The target was the flagellar protein FlgN from a Deltaproteobacteria bacterium.

Target sequence: MNINNAAYRLISLMEQEVQCYRELLMYLNEEARQLKSFSASELMLSGQKKEIVLRKLKDTREKSVEAFNELAAALNVNLEPLAISDLVKYLPSDTGLSLKLLKNQLNYYHQEVMNRMNLNAGFINECLDCWNSIMNVLHPEYLINYDKHRTVKVRSFTSKGISVNREI

Starting minibinder sequence: MTEAEKKKAEAEKKIAELQKEIKEDKEELKELKKKADDDGDDDLDKKVKALQLINLLIELLINELIIKIQISPIN

The two are predicted to dock like this:
Amino acid sequence: MNINNAAYRLISLMEQEVQCYRELLMYLNEEARQLKSFSASELMLSGQKKEIVLRKLKDTREKSVEAFNELAAALNVNLEPLAISDLVKYLPSDTGLSLKLLKNQLNYYHQEVMNRMNLNAGFINECLDCWNSIMNVLHPEYLINYDKHRTVKVRSFTSKGISVNREI
Amino acid sequence: MTEAEKKKAEAEKKIAELQKEIKEDKEELKELKKKADDDGDDDLDKKVKALQLINLLIELLINELIIKIQISPIN
């Protein structure tokens, strides 16, 4: 494989990853507005849109990792771990600069997506805390606890379905 | 297996458990919604609608957990 063709393939795939991140960030920003309006149908659609973009991003990242490894092989670079900066020095300066800029752009968007998700999760947790308080007033035996890595239990508040959540 | 890979696998297992619980809750809430409609019970209807919204918010948190563990920076 021609080294220039391998580098351009990697650049093209990384540009596609950037577009996936921009789409994901767009949907996360829309979700923030939809959370404020409590539009259940739009929020459900938001989840589906994010899932589709995530699948596309994963597929594109897998291809770009493959292209990166092929470029490294074509350049006869055998490092562990191997970073884009390790290959840039073996490429024409304009091609190397493009790869470096795309790497920085991808990591910028990754951070922006993480930041927006944390803000949205914070708002969702505030909504859950509010509803937890309302449900406790209506059904004192009923409890919702949330932790981002733990099971949140929602108990039925019908006369036959009320039960106490398990301890820690 | 690396420590990062162990944490990812553990998170994926917890996510699958949460997804199963949420799916079961959705089915229970559908049955309660039908009962509220059949009986004309406005109090139960309001409570079921609130629980359905809570369930949706939890699904969104699960979606965010999935995204966080599946995307990574590039080195």

All structures and binding outcomes described here were predicted by computation, and none was measured.

In the first trial, the L18I and E64R variant was predicted to bind worse than the starting design, which remained the template, the best design so far. Position 18, in the binder's first helix, lost a marginal contact with the target's Arg150. In the second helix, Glu64 had lain against the target's Met117 and Ala121, near the like-charged Glu31. Arginine removed that charge conflict, reached the target's Ile168 and hydrogen-bonded to its Asn118. However, the binder shifted, and despite new salt bridges from its first helix, its Leu56, Ile58 and Leu60 lost nonpolar contacts. Those losses may have outweighed the polar gains, though neither substitution was tested alone.

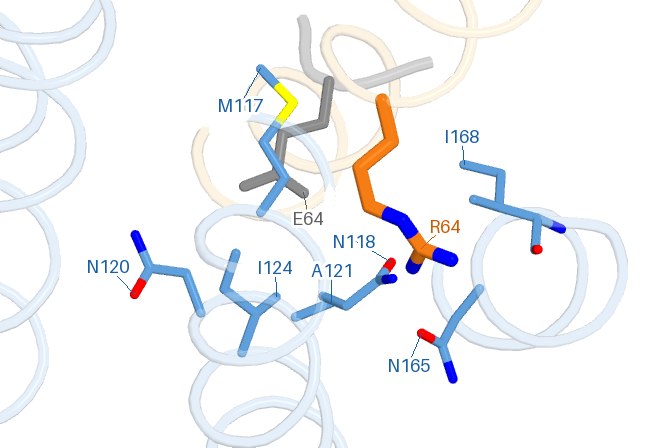
E64R near the target's Met117, Asn118 and Ala121, with the old side chain in gray, the new one in orange and target residues in blue. Throughout, dashed lines are the polar contacts of just the one model drawn; the text follows the consensus of the predictions, so the two can differ.

The second trial combined Q70H and I71Q, and the predicted hold on the target became far looser. At the end of the binder's second helix, His70 kept contact with the target's Lys58 but not its Leu54. In the following loop, Ile71 had rested on the target's His110 and Met114, whereas glutamine turned to its Leu57 and Tyr21, hydrogen-bonding to the latter. Giving up a hydrophobic anchor was a plausible cause, but the histidine may have shared responsibility.

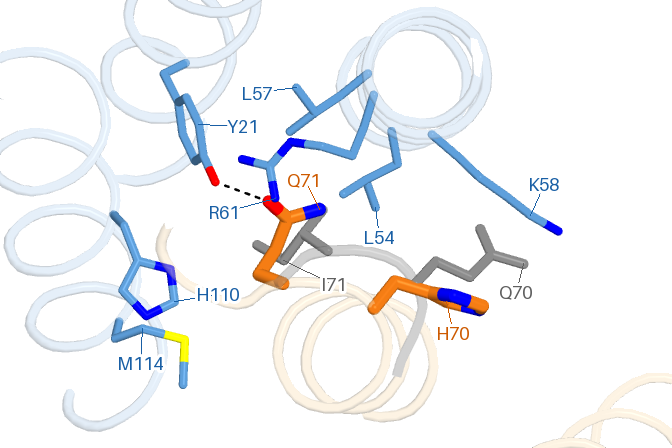
Q70H and I71Q among the target's Tyr21, Leu54, Lys58, His110 and Met114.

L51Y rendered the binder neither more nor less potent in prediction. The aromatic ring, on the second helix, kept leucine's contact with the target's Met135 and exchanged Tyr142 for Leu143 as the pose moved. One packing partner apparently served as well as the other, and the template was unchanged.

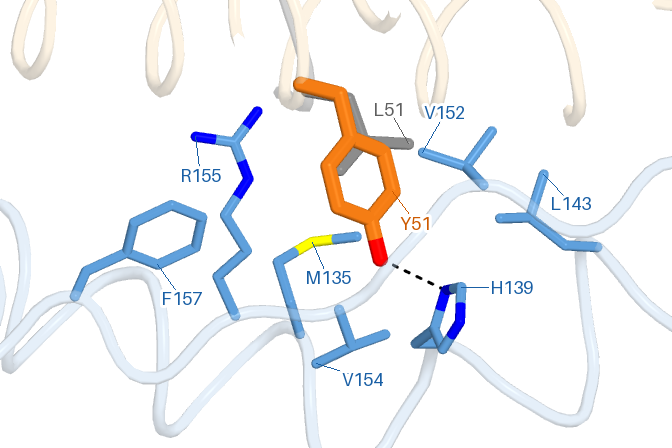
L51Y beside the target's Met135 and Leu143.

Relative to the template, E21D did not appreciably alter the modelled association. Glu21, in the first helix, had no stable partner, and the shorter aspartate only grazed the target's Lys160, probably too lightly for their opposite charges to matter.

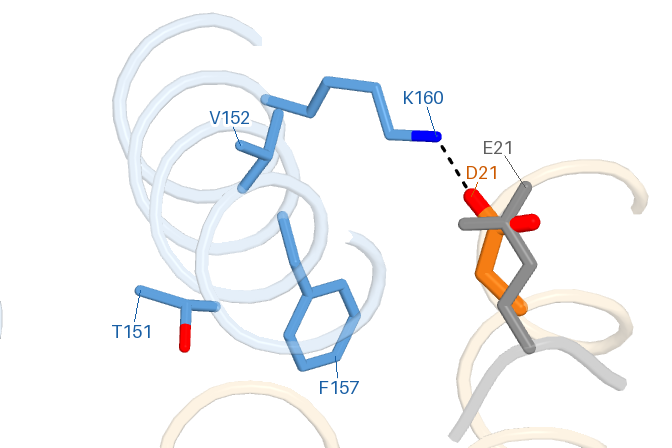
E21D near the target's Phe157 and Lys160.

The I54W variant was predicted to bind worse. Like isoleucine, the tryptophan on the second helix lay against the target's Leu128 and Trp131, and it also reached Phe157. The binder shifted, however, separating its Ile54-adjacent Leu53 from the target's Trp131 and its Glu64 from Ala121. The large ring may have won its extra contact at the expense of the fit along the helix.

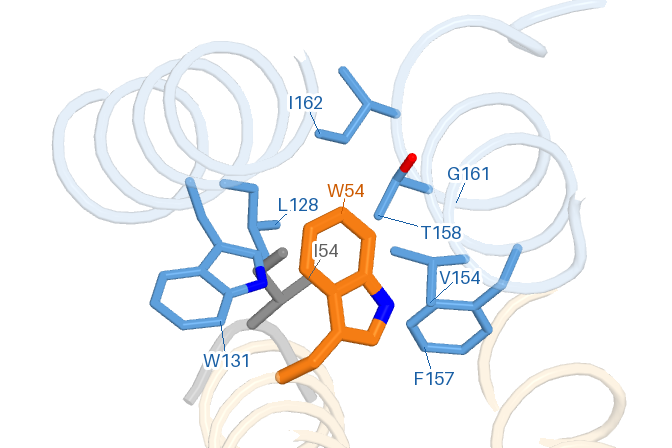
I54W with the target's Leu128, Trp131 and Phe157.

The sixth trial paired L53I with L56F, both in the second helix, and the predicted hold tightened. Ile53 preserved leucine's contacts with the target's Phe38 and Trp131. Phe56 kept the target's Ala40, Leu43 and Met44 and added Phe38, suggesting that this nonpolar patch had room for an aromatic ring. In the adjusted pose, the binder's Glu64 left Met117 and Ala121 and formed a salt bridge with the target's Lys50. The gain could not be assigned to either substitution alone, and both entered the template.

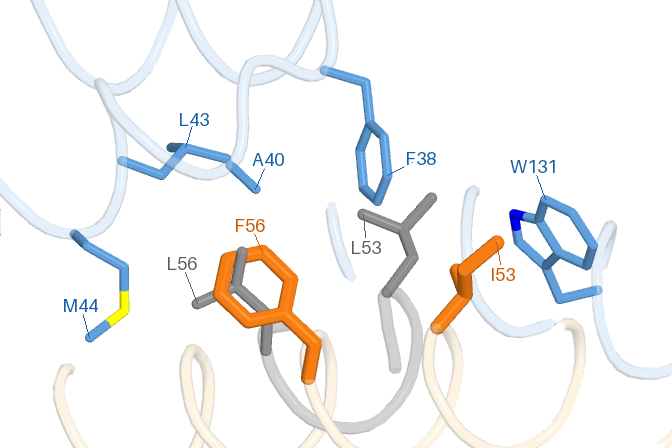
L53I and L56F against the target's Phe38, Ala40, Leu43, Met44 and Trp131.

Q52E left the computed potency essentially unchanged. Although position 52 belonged to the binding helix, neither glutamine nor glutamate engaged the target consistently, so the added charge had no evident partner.

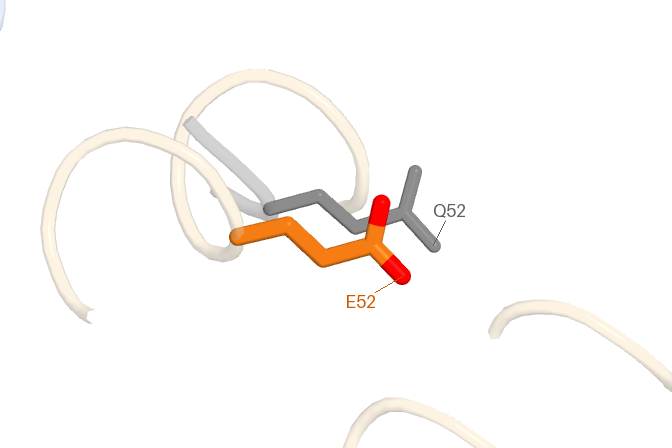
Q52E, with no target residue close enough to be drawn.

Relative to the template, A50V strengthened the predicted association. Alanine, on the second helix, had touched the target's Trp131 and Met135, and valine extended this contact to Ile134 and Leu138. As the binder resettled, its Lys47 also met the target's Met135, and its Ile54 met Asn132. The small branched side chain appeared to fill hydrophobic space that a methyl group had left empty, and it was carried forward.

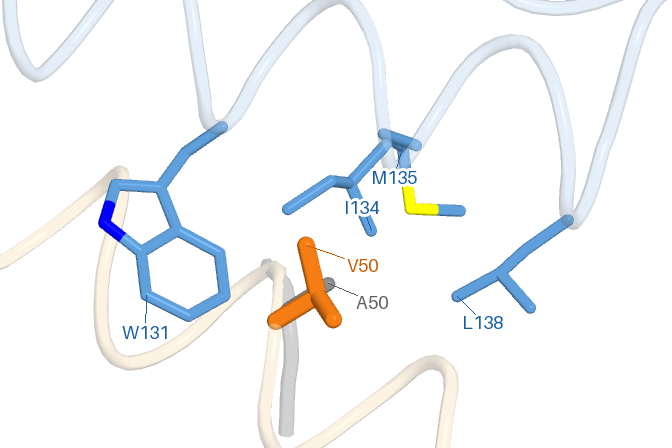
A50V among the target's Trp131, Ile134, Met135 and Leu138.

The E28M variant brought neither gain nor loss in predicted binding. Glu28, in the first helix, had no lasting contact, while methionine reached the target's Tyr146. This new contact lay outside the main interface and seemed to add little, so the template stayed as it was.

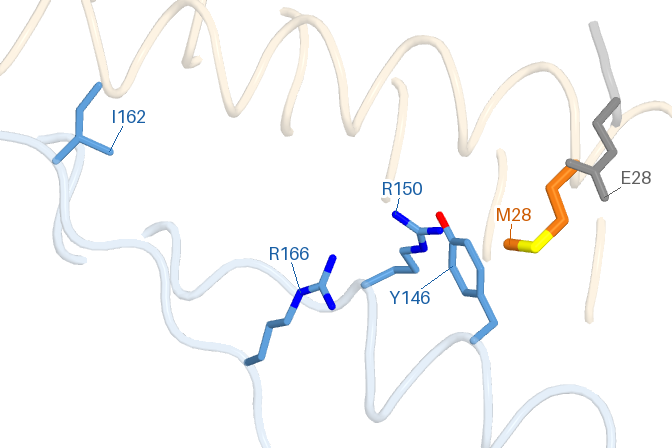
E28M near the target's Tyr146 and Arg150.

The tenth trial introduced V50L and I54L, and the modelled hold became far looser. Leu50 retained the target's Trp131 and Met135, with a backbone hydrogen bond to Trp131, but lost Ile134 and Leu138. Leu54 retained Trp131 but lost Asn132. The pose moved, and the binder's Ile53 parted from the target's Phe38. Both substitutions replaced a side chain branched near the backbone with one branched farther out, suggesting that shape mattered here as well as hydrophobicity. Their separate effects were not resolved.

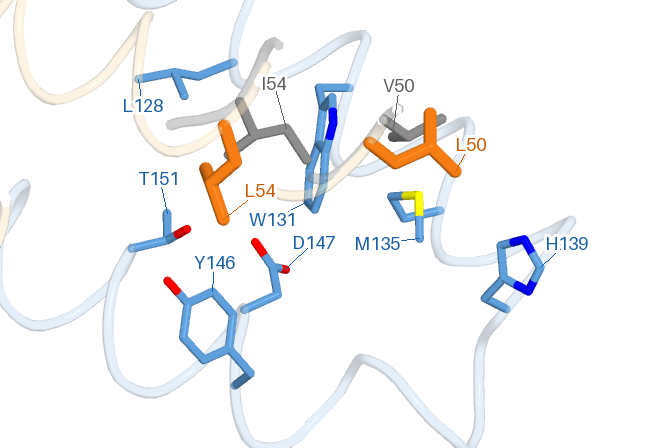
V50L and I54L beside the target's Leu128, Trp131 and Met135.

I53V made the binder about as potent as the template in prediction. Valine, one carbon smaller, still touched the target's Phe38 and Trp131, so the extra methyl group appeared dispensable. Ile53 was retained.

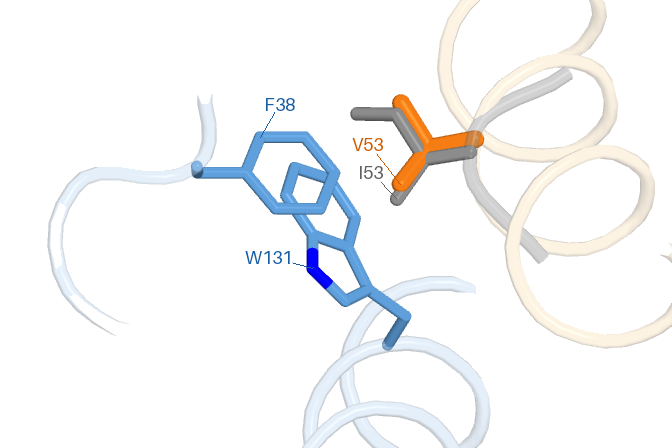
I53V with the target's Phe38 and Trp131.

Measured against the template only by computation, I67V did not noticeably alter the association. Late in the second helix, valine maintained isoleucine's contacts with the target's Leu54 and Met117 and traded Lys50 for Leu24. The site seemed to accept either branched side chain, and Ile67 stayed.

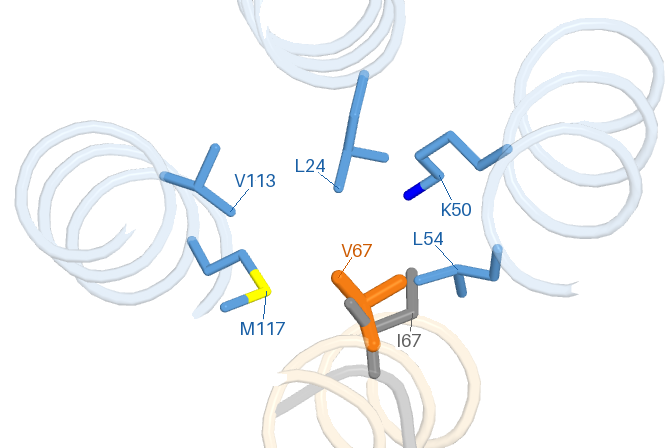
I67V among the target's Leu24, Lys50, Leu54 and Met117.

The E28K variant was predicted to bind about as well as the template. Neither glutamate nor lysine held a steady contact with the target. Together with the methionine result, this charge reversal suggested that position 28 had little influence on recognition.

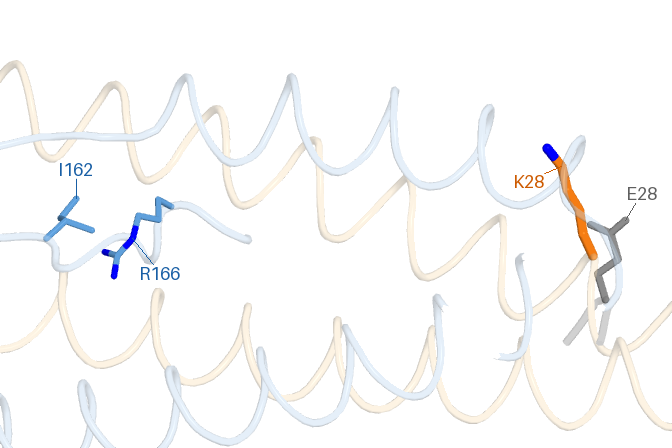
E28K near the target's Ile162 and Arg166.

With D25N, the predicted hold became tighter. Asp25, in the first helix, had touched the target's Val154, whereas the neutral asparagine had no stable partner. In the shifted pose, the binder's Lys47 hydrogen-bonded to the backbone of the target's Leu138, its Leu57 reached Trp131 and its Glu64 regained Met117. Meanwhile, the binder's Leu51, Ile53 and Ile67 lost the target's Met135, Phe38 and Lys50, respectively. The local contacts did not explain the gain, which may have arisen indirectly from the repositioning. Asn25 joined the template.

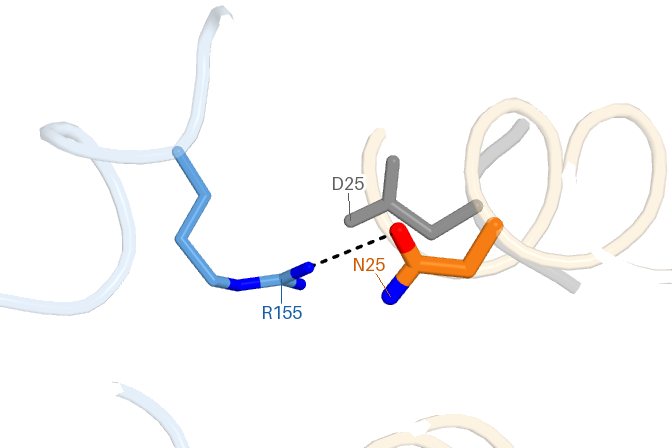
D25N near the target's Arg155, with the old binder laid onto the new pose.

E64Q rendered the binder neither more nor less potent in the model. Glutamate had formed a salt bridge with the target's Lys50 and a hydrogen bond with Asn120, but lay close to the negative Glu31. Glutamine gave up both bonds, hydrogen-bonded to Glu31 instead and stayed against Met117 and Ala121, while the binder's Asn63 bonded to Lys50. Lost attraction and relieved repulsion may have roughly cancelled, and Glu64 was kept.

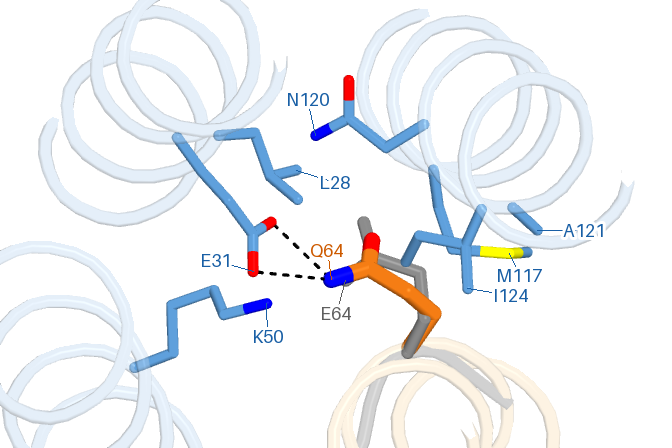
E64Q among the target's Glu31, Lys50, Met117, Asn120 and Ala121.

Relative to the template, L61K weakened the predicted association. Leucine, on the second helix, had covered the target's Ala121 and Ile124. Lysine kept Ile124 and hydrogen-bonded to Asn125 but lost Ala121, and the binder's Leu57 also slipped off Ile124. Polar gains there and at the binder's Lys68 probably could not repay the cost of bringing a charge onto this nonpolar surface.

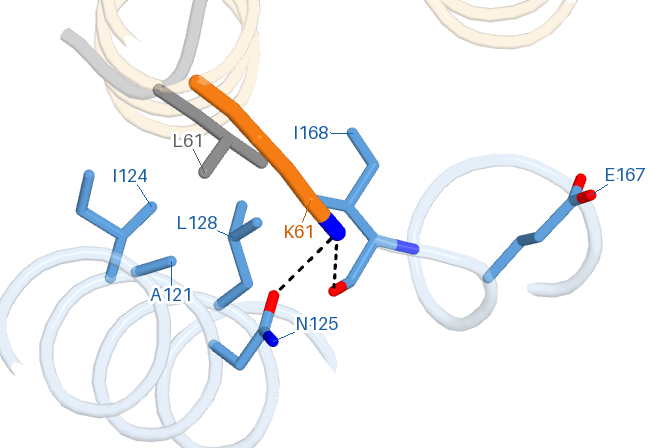
L61K beside the target's Ala121, Ile124 and Asn125.

The best design overall carried D25N, A50V, L53I and L56F. It was predicted to bind far better than the starting design, and its interface was modelled with confidence.

Final sequence: MTEAEKKKAEAEKKIAELQKEIKENKEELKELKKKADDDGDDDLDKKVKVLQIINFLIELLINELIIKIQISPIN

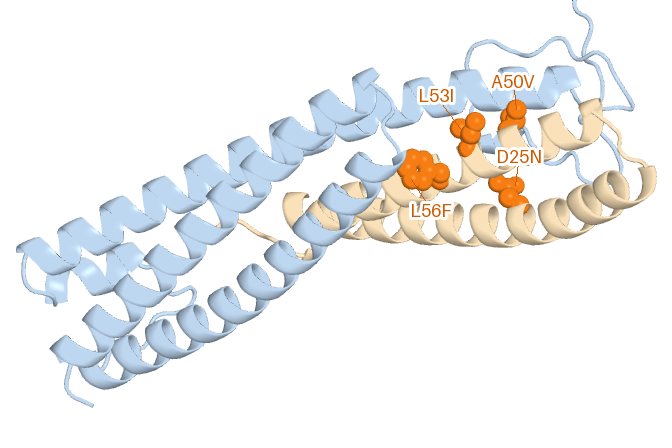
The final complex, with the target in pale blue, the binder in pale orange and side chains that differ from the start as orange spheres.

The predictions favored a binder that laid the hydrophobic face of its second helix along the target. At one end, valine suited position 50, against the target's Trp131, Ile134, Met135 and Leu138, with isoleucine at 54 and either isoleucine or valine at 53. Phenylalanine at 56, introduced together with Ile53, covered the target's Phe38, Ala40, Leu43 and Met44. Farther along, the models favored leucine at 61 over the target's Ala121 and Ile124, glutamate or glutamine at 64 near its Glu31 and Lys50, and isoleucine or valine at 67 against its Leu54 and Met117.

The binder's Lys47, Leu57, Ile58 and Leu60 also lined the interface, although none was varied. Beyond the helix, its Ile71 lay on the target's His110 and Met114, its Ile74 packed among Ile84, Lys103 and Leu106, and this tail formed backbone hydrogen bonds. Positions 21, 28, 51 and 52 tolerated the substitutions tried, while asparagine was preferred to aspartate at 25 for reasons that remained unclear.

The predictions disfavored tryptophan at 54, lysine at 61, and the pairs V50L with I54L, Q70H with I71Q, and L18I with E64R. In these models, new hydrogen bonds and salt bridges generally did not make up for disturbing closely fitted nonpolar side chains.